# Editing a nanobody against a plasmid stabilization protein

Our target was a plasmid stabilization protein from Gammaproteobacteria incertae sedis.

Target sequence: MNHYKAVFSQNAVDGLLEISDYIALDKPVKAGSFVKELTTSLKKTLSIFPYSGKVVENLDLDKEIRIFSHGSYNNYYRVLDGKQTVEVLFIFNASRDIDSLITSL

Starting nanobody, numbered sequentially along the chain: QVQLVETGGGLVQPGGSLRLSCTASGFISLFSELNWVRQAPGKGLEWLSGILTINGSTYYADSVKGRFTISRDNAKNTLYLQMNSLQPDDTAVYFCAKEDLLRIEPDNPEEQYIWGQGTQVTVSS

The predicted pose of the binder on its target:
Amino acid sequence: MNHYKAVFSQNAVDGLLEISDYIALDKPVKAGSFVKELTTSLKKTLSIFPYSGKVVENLDLDKEIRIFSHGSYNNYYRVLDGKQTVEVLFIFNASRDIDSLITSL
Amino acid sequence: QVQLVETGGGLVQPGGSLRLSCTASGFISLFSELNWVRQAPGKGLEWLSGILTINGSTYYADSVKGRFTISRDNAKNTLYLQMNSLQPDDTAVYFCAKEDLLRIEPDNPEEQYIWGQGTQVTVSS
């Protein structure tokens, strides 16, 4: 069984920084462990089952975007089959309205 | 490119202490874990401790918890392992290793880690 590698876009990296800073306001130790927990969860799930995330409906894009949830945060990603790669595009709190953010890209 | 160089190994009597150092050359990203790993003669690798670069959170294997302390000096770009109450079964080559938490290469695990050359620790009376 071939495993998919995972990469993070600059938007996703920036999102991780913002989330870590937000968590650190109340729980500085948890802010660091959040990233390790997230990437461990990605490795256990999406590297083996890249298509397991729920498809985001009603987007007018060339490629299908999927959601992988970890805690209260959604990872928006796409699968690049030709490269056996999952690309995480952005990461937001699950309560955030993403429609305006996605259309602004 | 990051390069890692361990120092501080040597011969110590049972019950003794040593402090290992690992100096990094090059940039270490905020989303990294710096680790100590050892390999006893004829054995596999054993992870001992890690520290997250983003906030300094530390983690320890049960086998060394309470005896070993990991720390870093960001100004010197140096990782430390303080080892106390050393026993003969702590004899091993000790490596520091950097993991990029955002690089997930399941079919090429060596590309997730950068390793130092190792430093020998021998605990013997």
């Amino acid at each position: 069984m071939n495993h998919y590698k995972a990469v993070f876009s600059q938007n996703a990296v920036d999102g991780l920084l913002e989330i870590s800073d937000y968590i650190a306001l109340d729980k500085p130790v948890k802010a660091g462990s959040f990233v390790k927990e997230l990437t461990t969860s990605l490795k256990k799930t999406l590297s083996i089952f890249p298509y397991s995330g729920k498809v985001v409906e009603n987007l007018d894009l060339d490629k299908e975007i999927r959601i992988f949830s970890h805690g209260s945060y959604n990872n928006y990603y796409r699968v690049l089959d030709g490269k056996q790669t999952v690309e995480v595009l952005f990461i937001f709190n699950a309560s955030r309205d993403i429609d305006s953010l996605i259309t602004s890209l | 490119q990051v390069q890692l160089v361990e120092t501080g190994g040597g011969l110590v009597q049972p019950g003794g202490s040593l402090r290992l150092s690992c100096t990094a050359s090059g940039f270490i990203s905020l989303f990294s874990e710096l680790n100590w790993v050892r390999q006893a003669p004829g054995k596999g690798l054993e992870w001992l401790s890690g520290i997250l670069t983003i906030n300094g959170s530390t983690y320890y294997a049960d086998s060394v918890k309470g005896r070993f302390t990991i720390s870093r000096d960001n100004a010197k770009n140096t990782l430390y392992l303080q080892m106390n109450s050393l026993q003969p079964d702590d004899t091993a080559v000790y490596f520091c290793a950097k993991e990029d938490l955002l690089r997930i290469e399941p079919d090429n695990p060596e590309e997730q880690y950068i390793w130092g050359q190792g430093t020998q620790v021998t605990v013997s009376s």

Every structure and every change in binding here was predicted by computation, and none was measured.

1. N55W/P106W likely made the nanobody a looser binder than the starting design, our first running best. In CDR2, Asn55 had hydrogen-bonded to the backbone of target Pro28 and Val29, while in CDR3, Pro106 had rested against target His3, Tyr4 and Lys5. The variant could not be placed reliably on the target, and we could not apportion the loss between the two tryptophans.

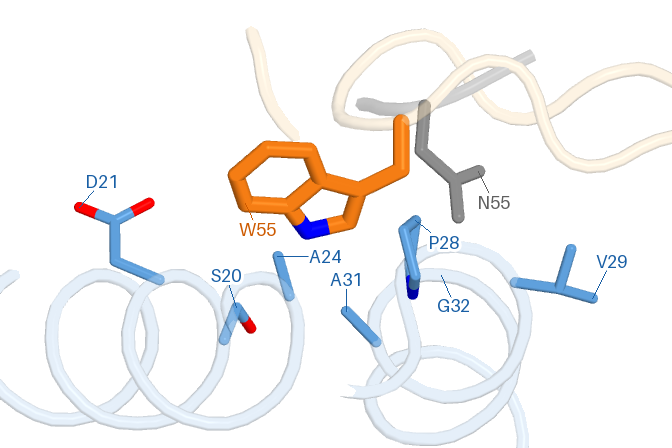
N55W, with the old side chain gray, the new one orange, and target residues including Pro28, Val29 and Gly32 blue. In every panel, a dashed line is a polar contact in that particular model; the text follows the consensus of the predictions, so the two can differ.

2. For P106Q, the predicted effect on binding was unfavorable. Proline had laid its ring against target residues His3 to Lys5, and the glutamine design gave no dependable structure of the complex. Since proline also restricts the backbone, the edit may have cost both packing and loop shape.

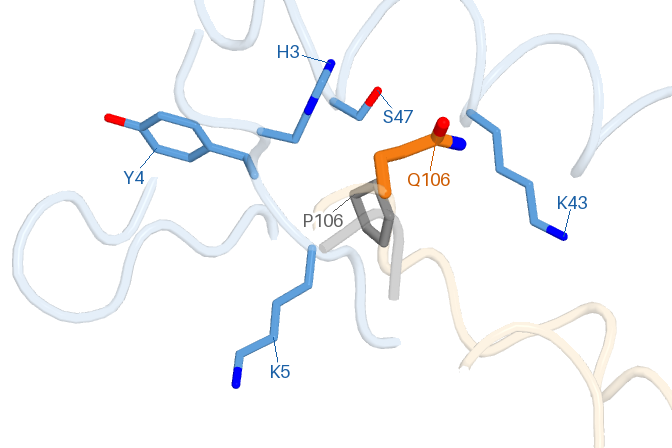
P106Q beside target His3, Tyr4 and Lys5.

3. With I104P, we computed weaker binding. In CDR3, Ile104 had touched target Ala6 and Lys43 and shared a backbone-to-backbone hydrogen bond with Ala6, on a strand. Proline lacks an amide hydrogen and pairs poorly with strands, a plausible cause, although the new geometry remained uncertain.

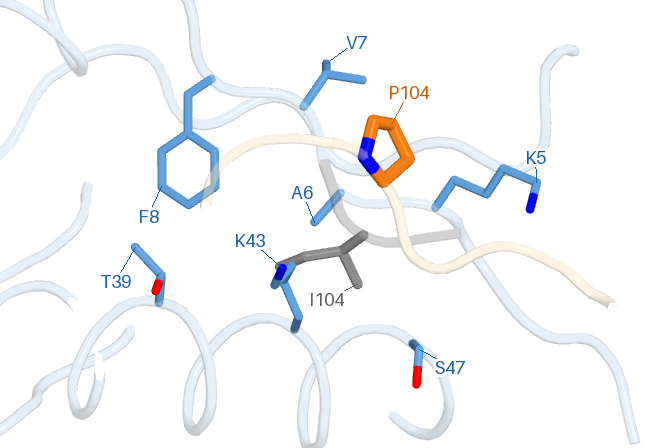
I104P near target Ala6, Phe8 and Lys43.

4. The I54L design had a predicted affinity similar to that of the running best, so Ile54 stayed. This CDR2 isoleucine sat against Gly32 on a target helix, whereas leucine only grazed target Ser20 and Ala31. Apparently either hydrophobic shape was acceptable here.

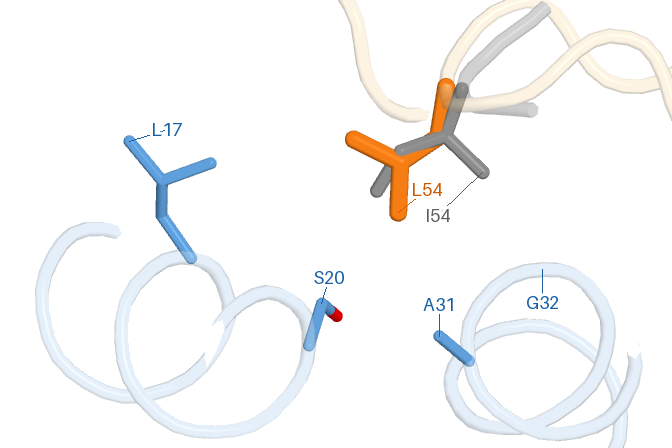
I54L with target Ser20, Ala31 and Gly32.

5. For L102F, the modelled affinity declined. Leu102 of CDR3 had nestled against target Phe8 and Leu16, a hydrophobic patch spanning a strand and a helix. Phenylalanine kept the oily character, so its larger, rigid ring was the likelier problem, though no trustworthy complex emerged to show it.

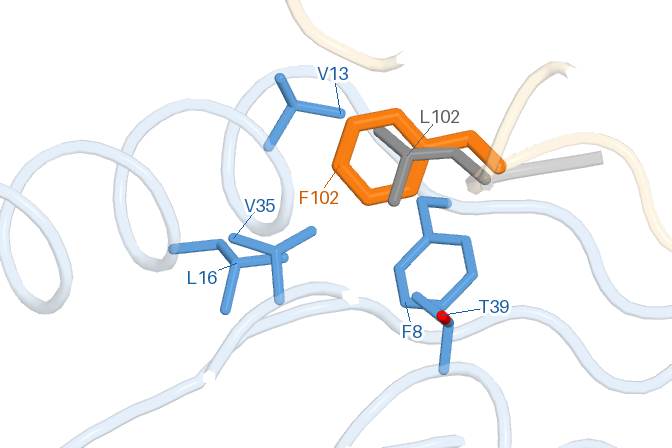
L102F among target Phe8, Val13 and Leu16.

6. P106S likely loosened binding relative to the running best. Serine removed the ring that had met target His3, Tyr4 and Lys5, and its own contacts could not be established. With both a short and a long polar replacement losing ground, proline itself seemed to matter.

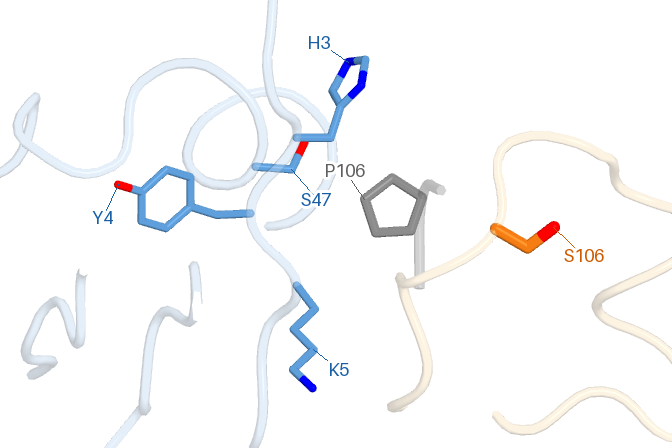
P106S alongside target His3, Tyr4, Lys5 and Ser47.

7. The computed effect of F31L/D107E was unfavorable, and the binding arrangement was unclear. Phe31 of CDR1 had covered target Leu16, Leu17 and Val35, while Asp107 of CDR3 had only brushed target Asn2 and His3. Leucine may have underfilled that hydrophobic surface, but neither edit was tested alone.

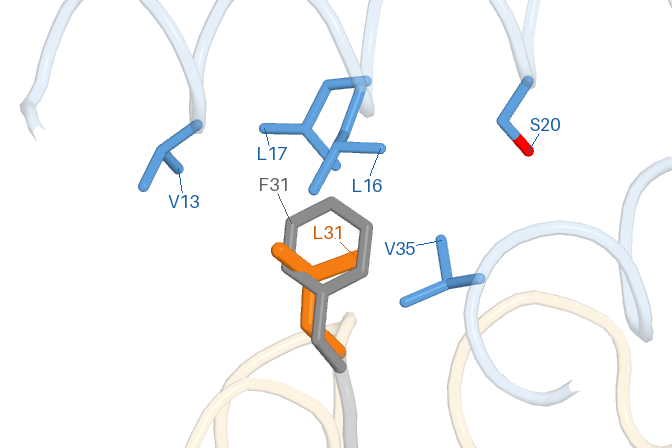
F31L with target Leu16, Leu17 and Val35.

8. With Y59F, computed binding was essentially unaltered, and the edit was not kept. Tyr59 of CDR2 had skimmed target Ser33. Phenylalanine settled closer against it, and binder Ile104 gained contact with target Thr39. The hydroxyl looked dispensable, but the extra packing brought no evident benefit.

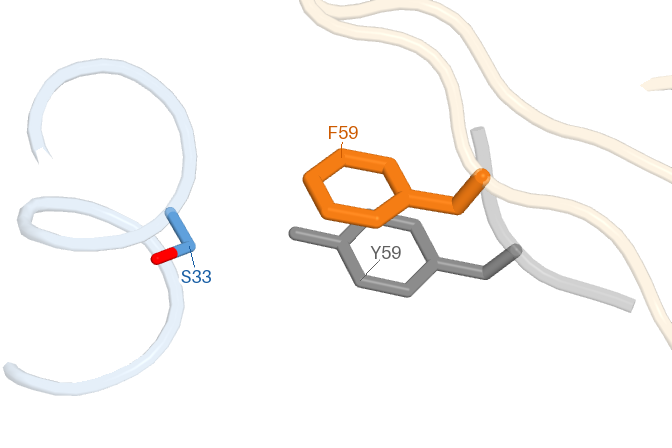
Y59F next to target Ser33.

9. The Q112K design came out lower in predicted affinity. Gln112 of CDR3 had lain just within reach of target Lys43, so a new positive charge could have been repelled. We had no reliable model of the variant complex to check that idea.

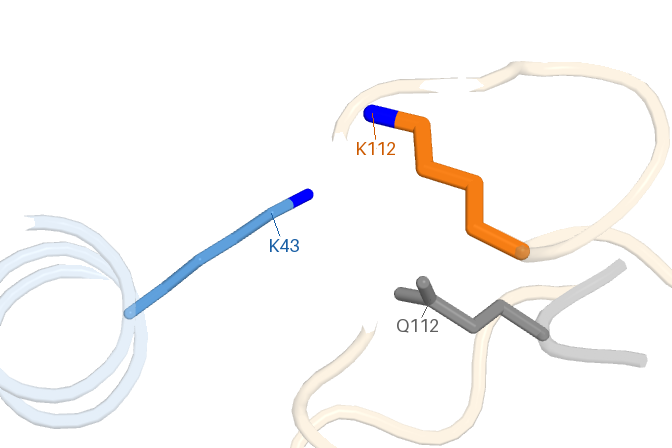
Q112K and target Lys43.

10. For I104L, the expected affinity fell, and the nanobody found no well-defined position. Leucine could in principle have kept the backbone hydrogen bond to target Ala6. Moving the side-chain branch perhaps disturbed the fit against target Ala6 and Lys43, or the shape of the loop.

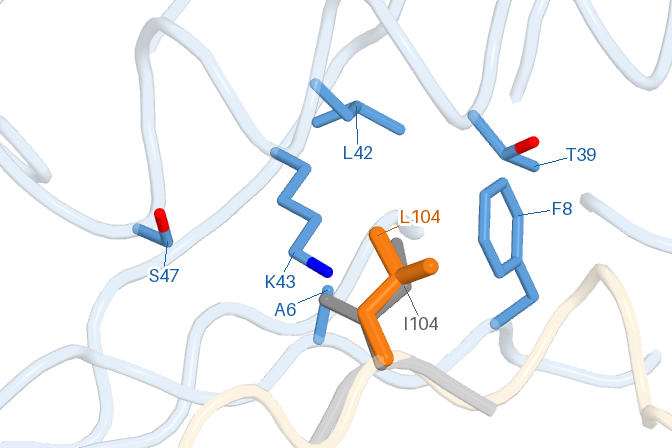
I104L amid target Ala6, Thr39, Leu42 and Lys43.

11. Y59S/L102W likely gave a looser binder, with no convincing placement on the target. One edit removed a ring near target Ser33, and the other put a large ring where leucine had met target Phe8 and Leu16. Crowding at binder position 102 would agree with L102F, although Y59S could also have contributed.

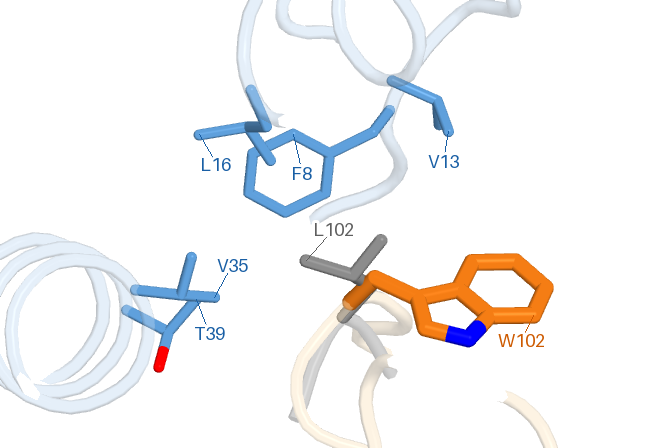
L102W laid onto the earlier design's pose, near target Phe8, Val13 and Leu16.

12. The predicted effect of I104S was favorable, and this design replaced the start as the running best. Like isoleucine, serine touched target Ala6 and Lys43, but it also reached Lys5 and used its side chain to hydrogen-bond to the Ala6 backbone. Its neighbours adjusted too: the backbones of binder Leu101 and Arg103 bonded to target Lys43, and binder Glu105 traded packing on target Lys5 for a salt bridge. These polar gains apparently outweighed the contacts lost between binder Leu102 and target Leu16, and between binder Pro106 and target Tyr4.

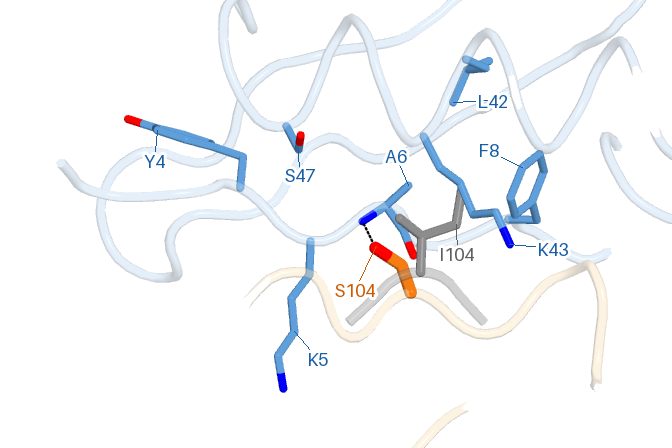
I104S with target Lys5, Ala6 and Lys43.

13. With S104M, we computed far weaker binding than for the new running best, and no credible complex. Methionine removed the hydroxyl that had bonded to target Ala6, and its long side chain may have been hard to accommodate beside target Lys5 and Lys43.

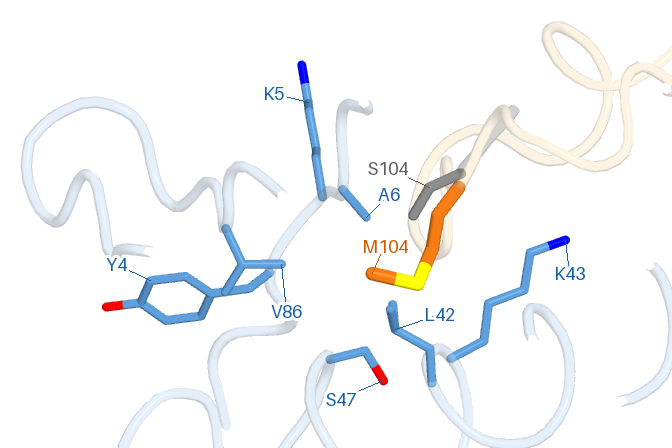
S104M near target Lys5, Ala6, Leu42 and Lys43.

14. The E99K design had much lower predicted affinity and an unresolved binding mode. Glu99 of CDR3 had made no consistent contact with the target, so direct contacts did not explain the loss. Reversing a charge on a loop that faced several target lysines was one possible cause.

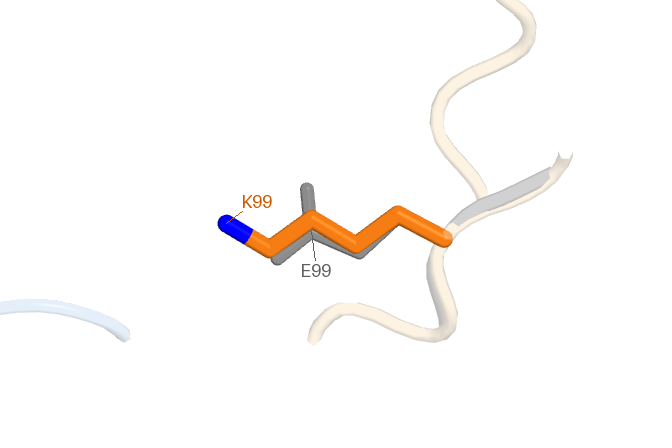
E99K laid onto the earlier design's pose, with no target residue close enough to draw.

15. For N55G/Y59H, the modelled affinity improved, and both edits joined I104S in the running best. Binder Asn55 had hydrogen-bonded to the backbone of target Pro28, whereas glycine merely brushed Pro28 and Val29. Histidine lost tyrosine's faint contact with target Ser33. Meanwhile, binder Leu52 gained packing against target Ser33 and Lys36, suggesting that CDR2 had resettled on the helix. Neither edit could be credited alone.

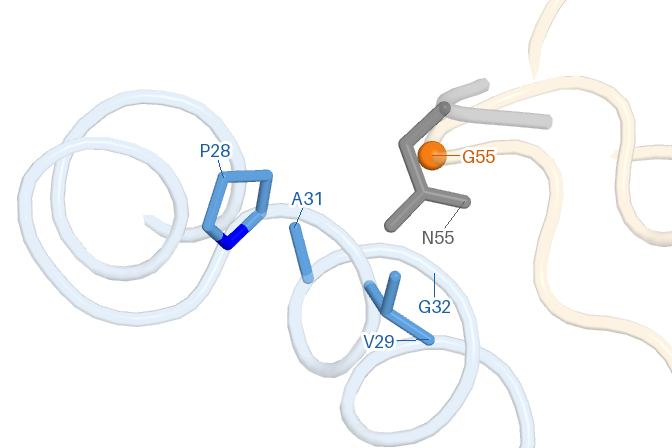
N55G beside target Pro28, Val29 and Gly32.

16. S104A likely made a far looser binder. Alanine still touched target Ala6 and Lys43, with a backbone-to-backbone hydrogen bond to Ala6, and binder Phe31 even gained contact with target Val13. But serine's side-chain bond and its contact with target Lys5 were gone. Because these residues differ only by a hydroxyl, small size alone did not seem to explain serine's advantage.

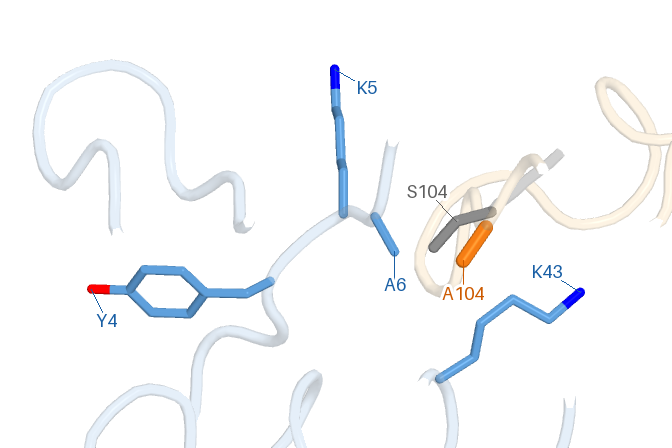
S104A with target Tyr4, Lys5, Ala6 and Lys43.

17. For Q112Y, the computed effect on binding was unfavorable. Glutamine had made glancing contact with target Lys43, and tyrosine held no lasting contact at all, a small difference that explained little. With neutral tyrosine also losing, charge repulsion could not be the whole story at this position.

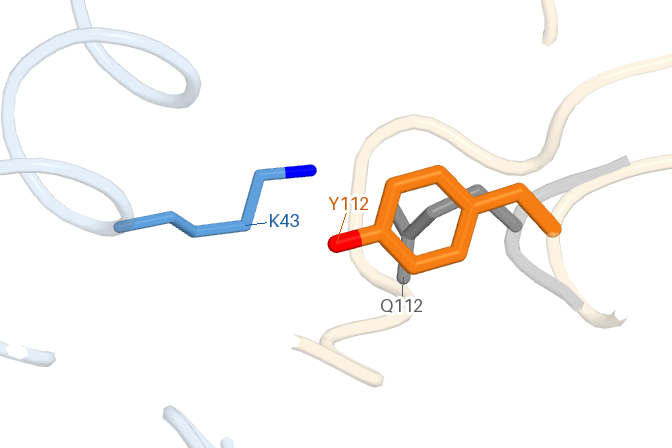
Q112Y and target Lys43.

18. With R103G, the calculation gave weaker binding. The backbone of binder Arg103 had hydrogen-bonded to target Lys43, which glycine scarcely reached. Binder Ser104 also lost its packing on that lysine, and binder Asp107 its hydrogen bond to target His3. Glycine's flexibility may have unsettled this whole stretch of CDR3.

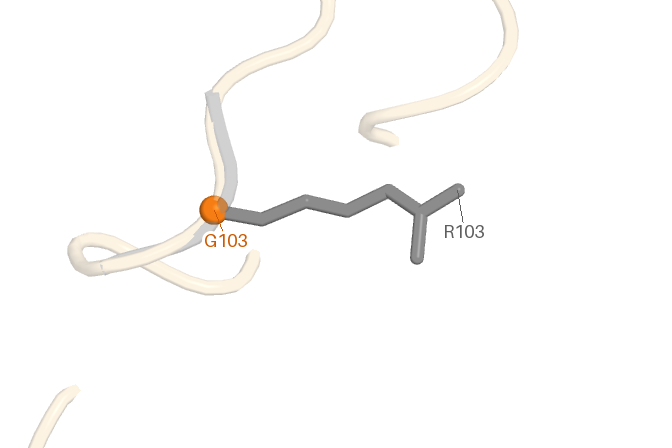
R103G, with no target residue near enough to draw.

19. The S57N design had higher predicted affinity and became the running best. Ser57 of CDR2 had only grazed target Val29. Asparagine lay against target Val29 and Gly32 and hydrogen-bonded to both Ser33 and the Val29 backbone, its longer amide side chain apparently spanning a gap that serine could not. Binder Leu52 lost contact with target Ser33, but binder Ile54 met target Val35. Binder Glu99 also formed a salt bridge with target Lys36, lending some support to a charge explanation for E99K.

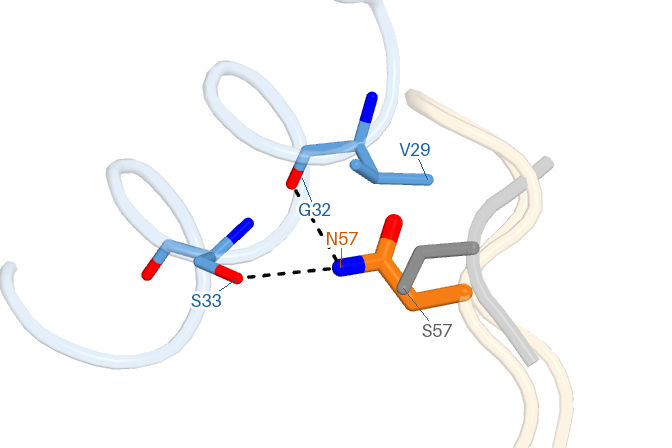
S57N with target Val29, Gly32 and Ser33.

That left N55G/S57N/Y59H/I104S as the best design overall, with a confidently modelled interface and far better predicted binding than the start.

Final sequence: QVQLVETGGGLVQPGGSLRLSCTASGFISLFSELNWVRQAPGKGLEWLSGILTIGGNTHYADSVKGRFTISRDNAKNTLYLQMNSLQPDDTAVYFCAKEDLLRSEPDNPEEQYIWGQGTQVTVSS

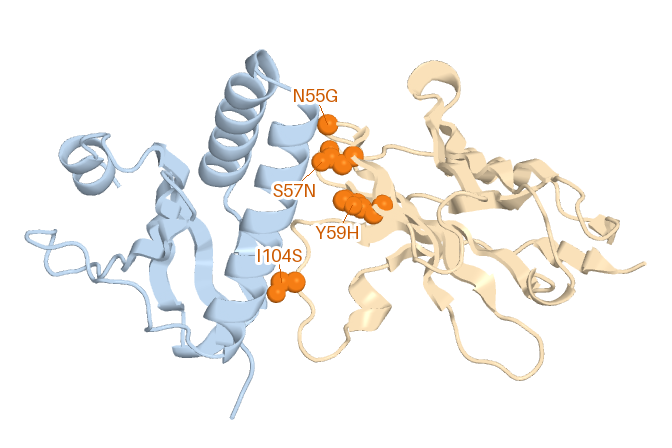
The whole final complex, with the target pale blue, the binder pale orange and the side chains that differ from the start as orange spheres.

So what did this target want from a binder? Along the target's N-terminal loop and strand, the predictions favored a well-ordered CDR3, with serine at 104 offering a hydroxyl to the target Ala6 backbone and proline at 106 lying against target His3 and Lys5. The backbones of binder Leu101 and Arg103 held target Lys43.

On the hydrophobic surface, they favored keeping binder Phe31 against target Leu16, Leu17 and Val35, and the moderately sized binder Leu102 against target Phe8 and Val13. In CDR2, they favored an amide at 57 to reach target Val29 and Ser33, together with the Gly55 and His59 pair. Acidic side chains complemented the target's lysines, with binder Glu33 and Glu99 meeting Lys36, and binder Glu105 meeting Lys5.

The changes to avoid in the binder, by these predictions, were aromatic bulk at 102, glycine at 103, loss of the hydroxyl at 104 or the proline at 106, lysine at 99, and lysine or tyrosine at 112.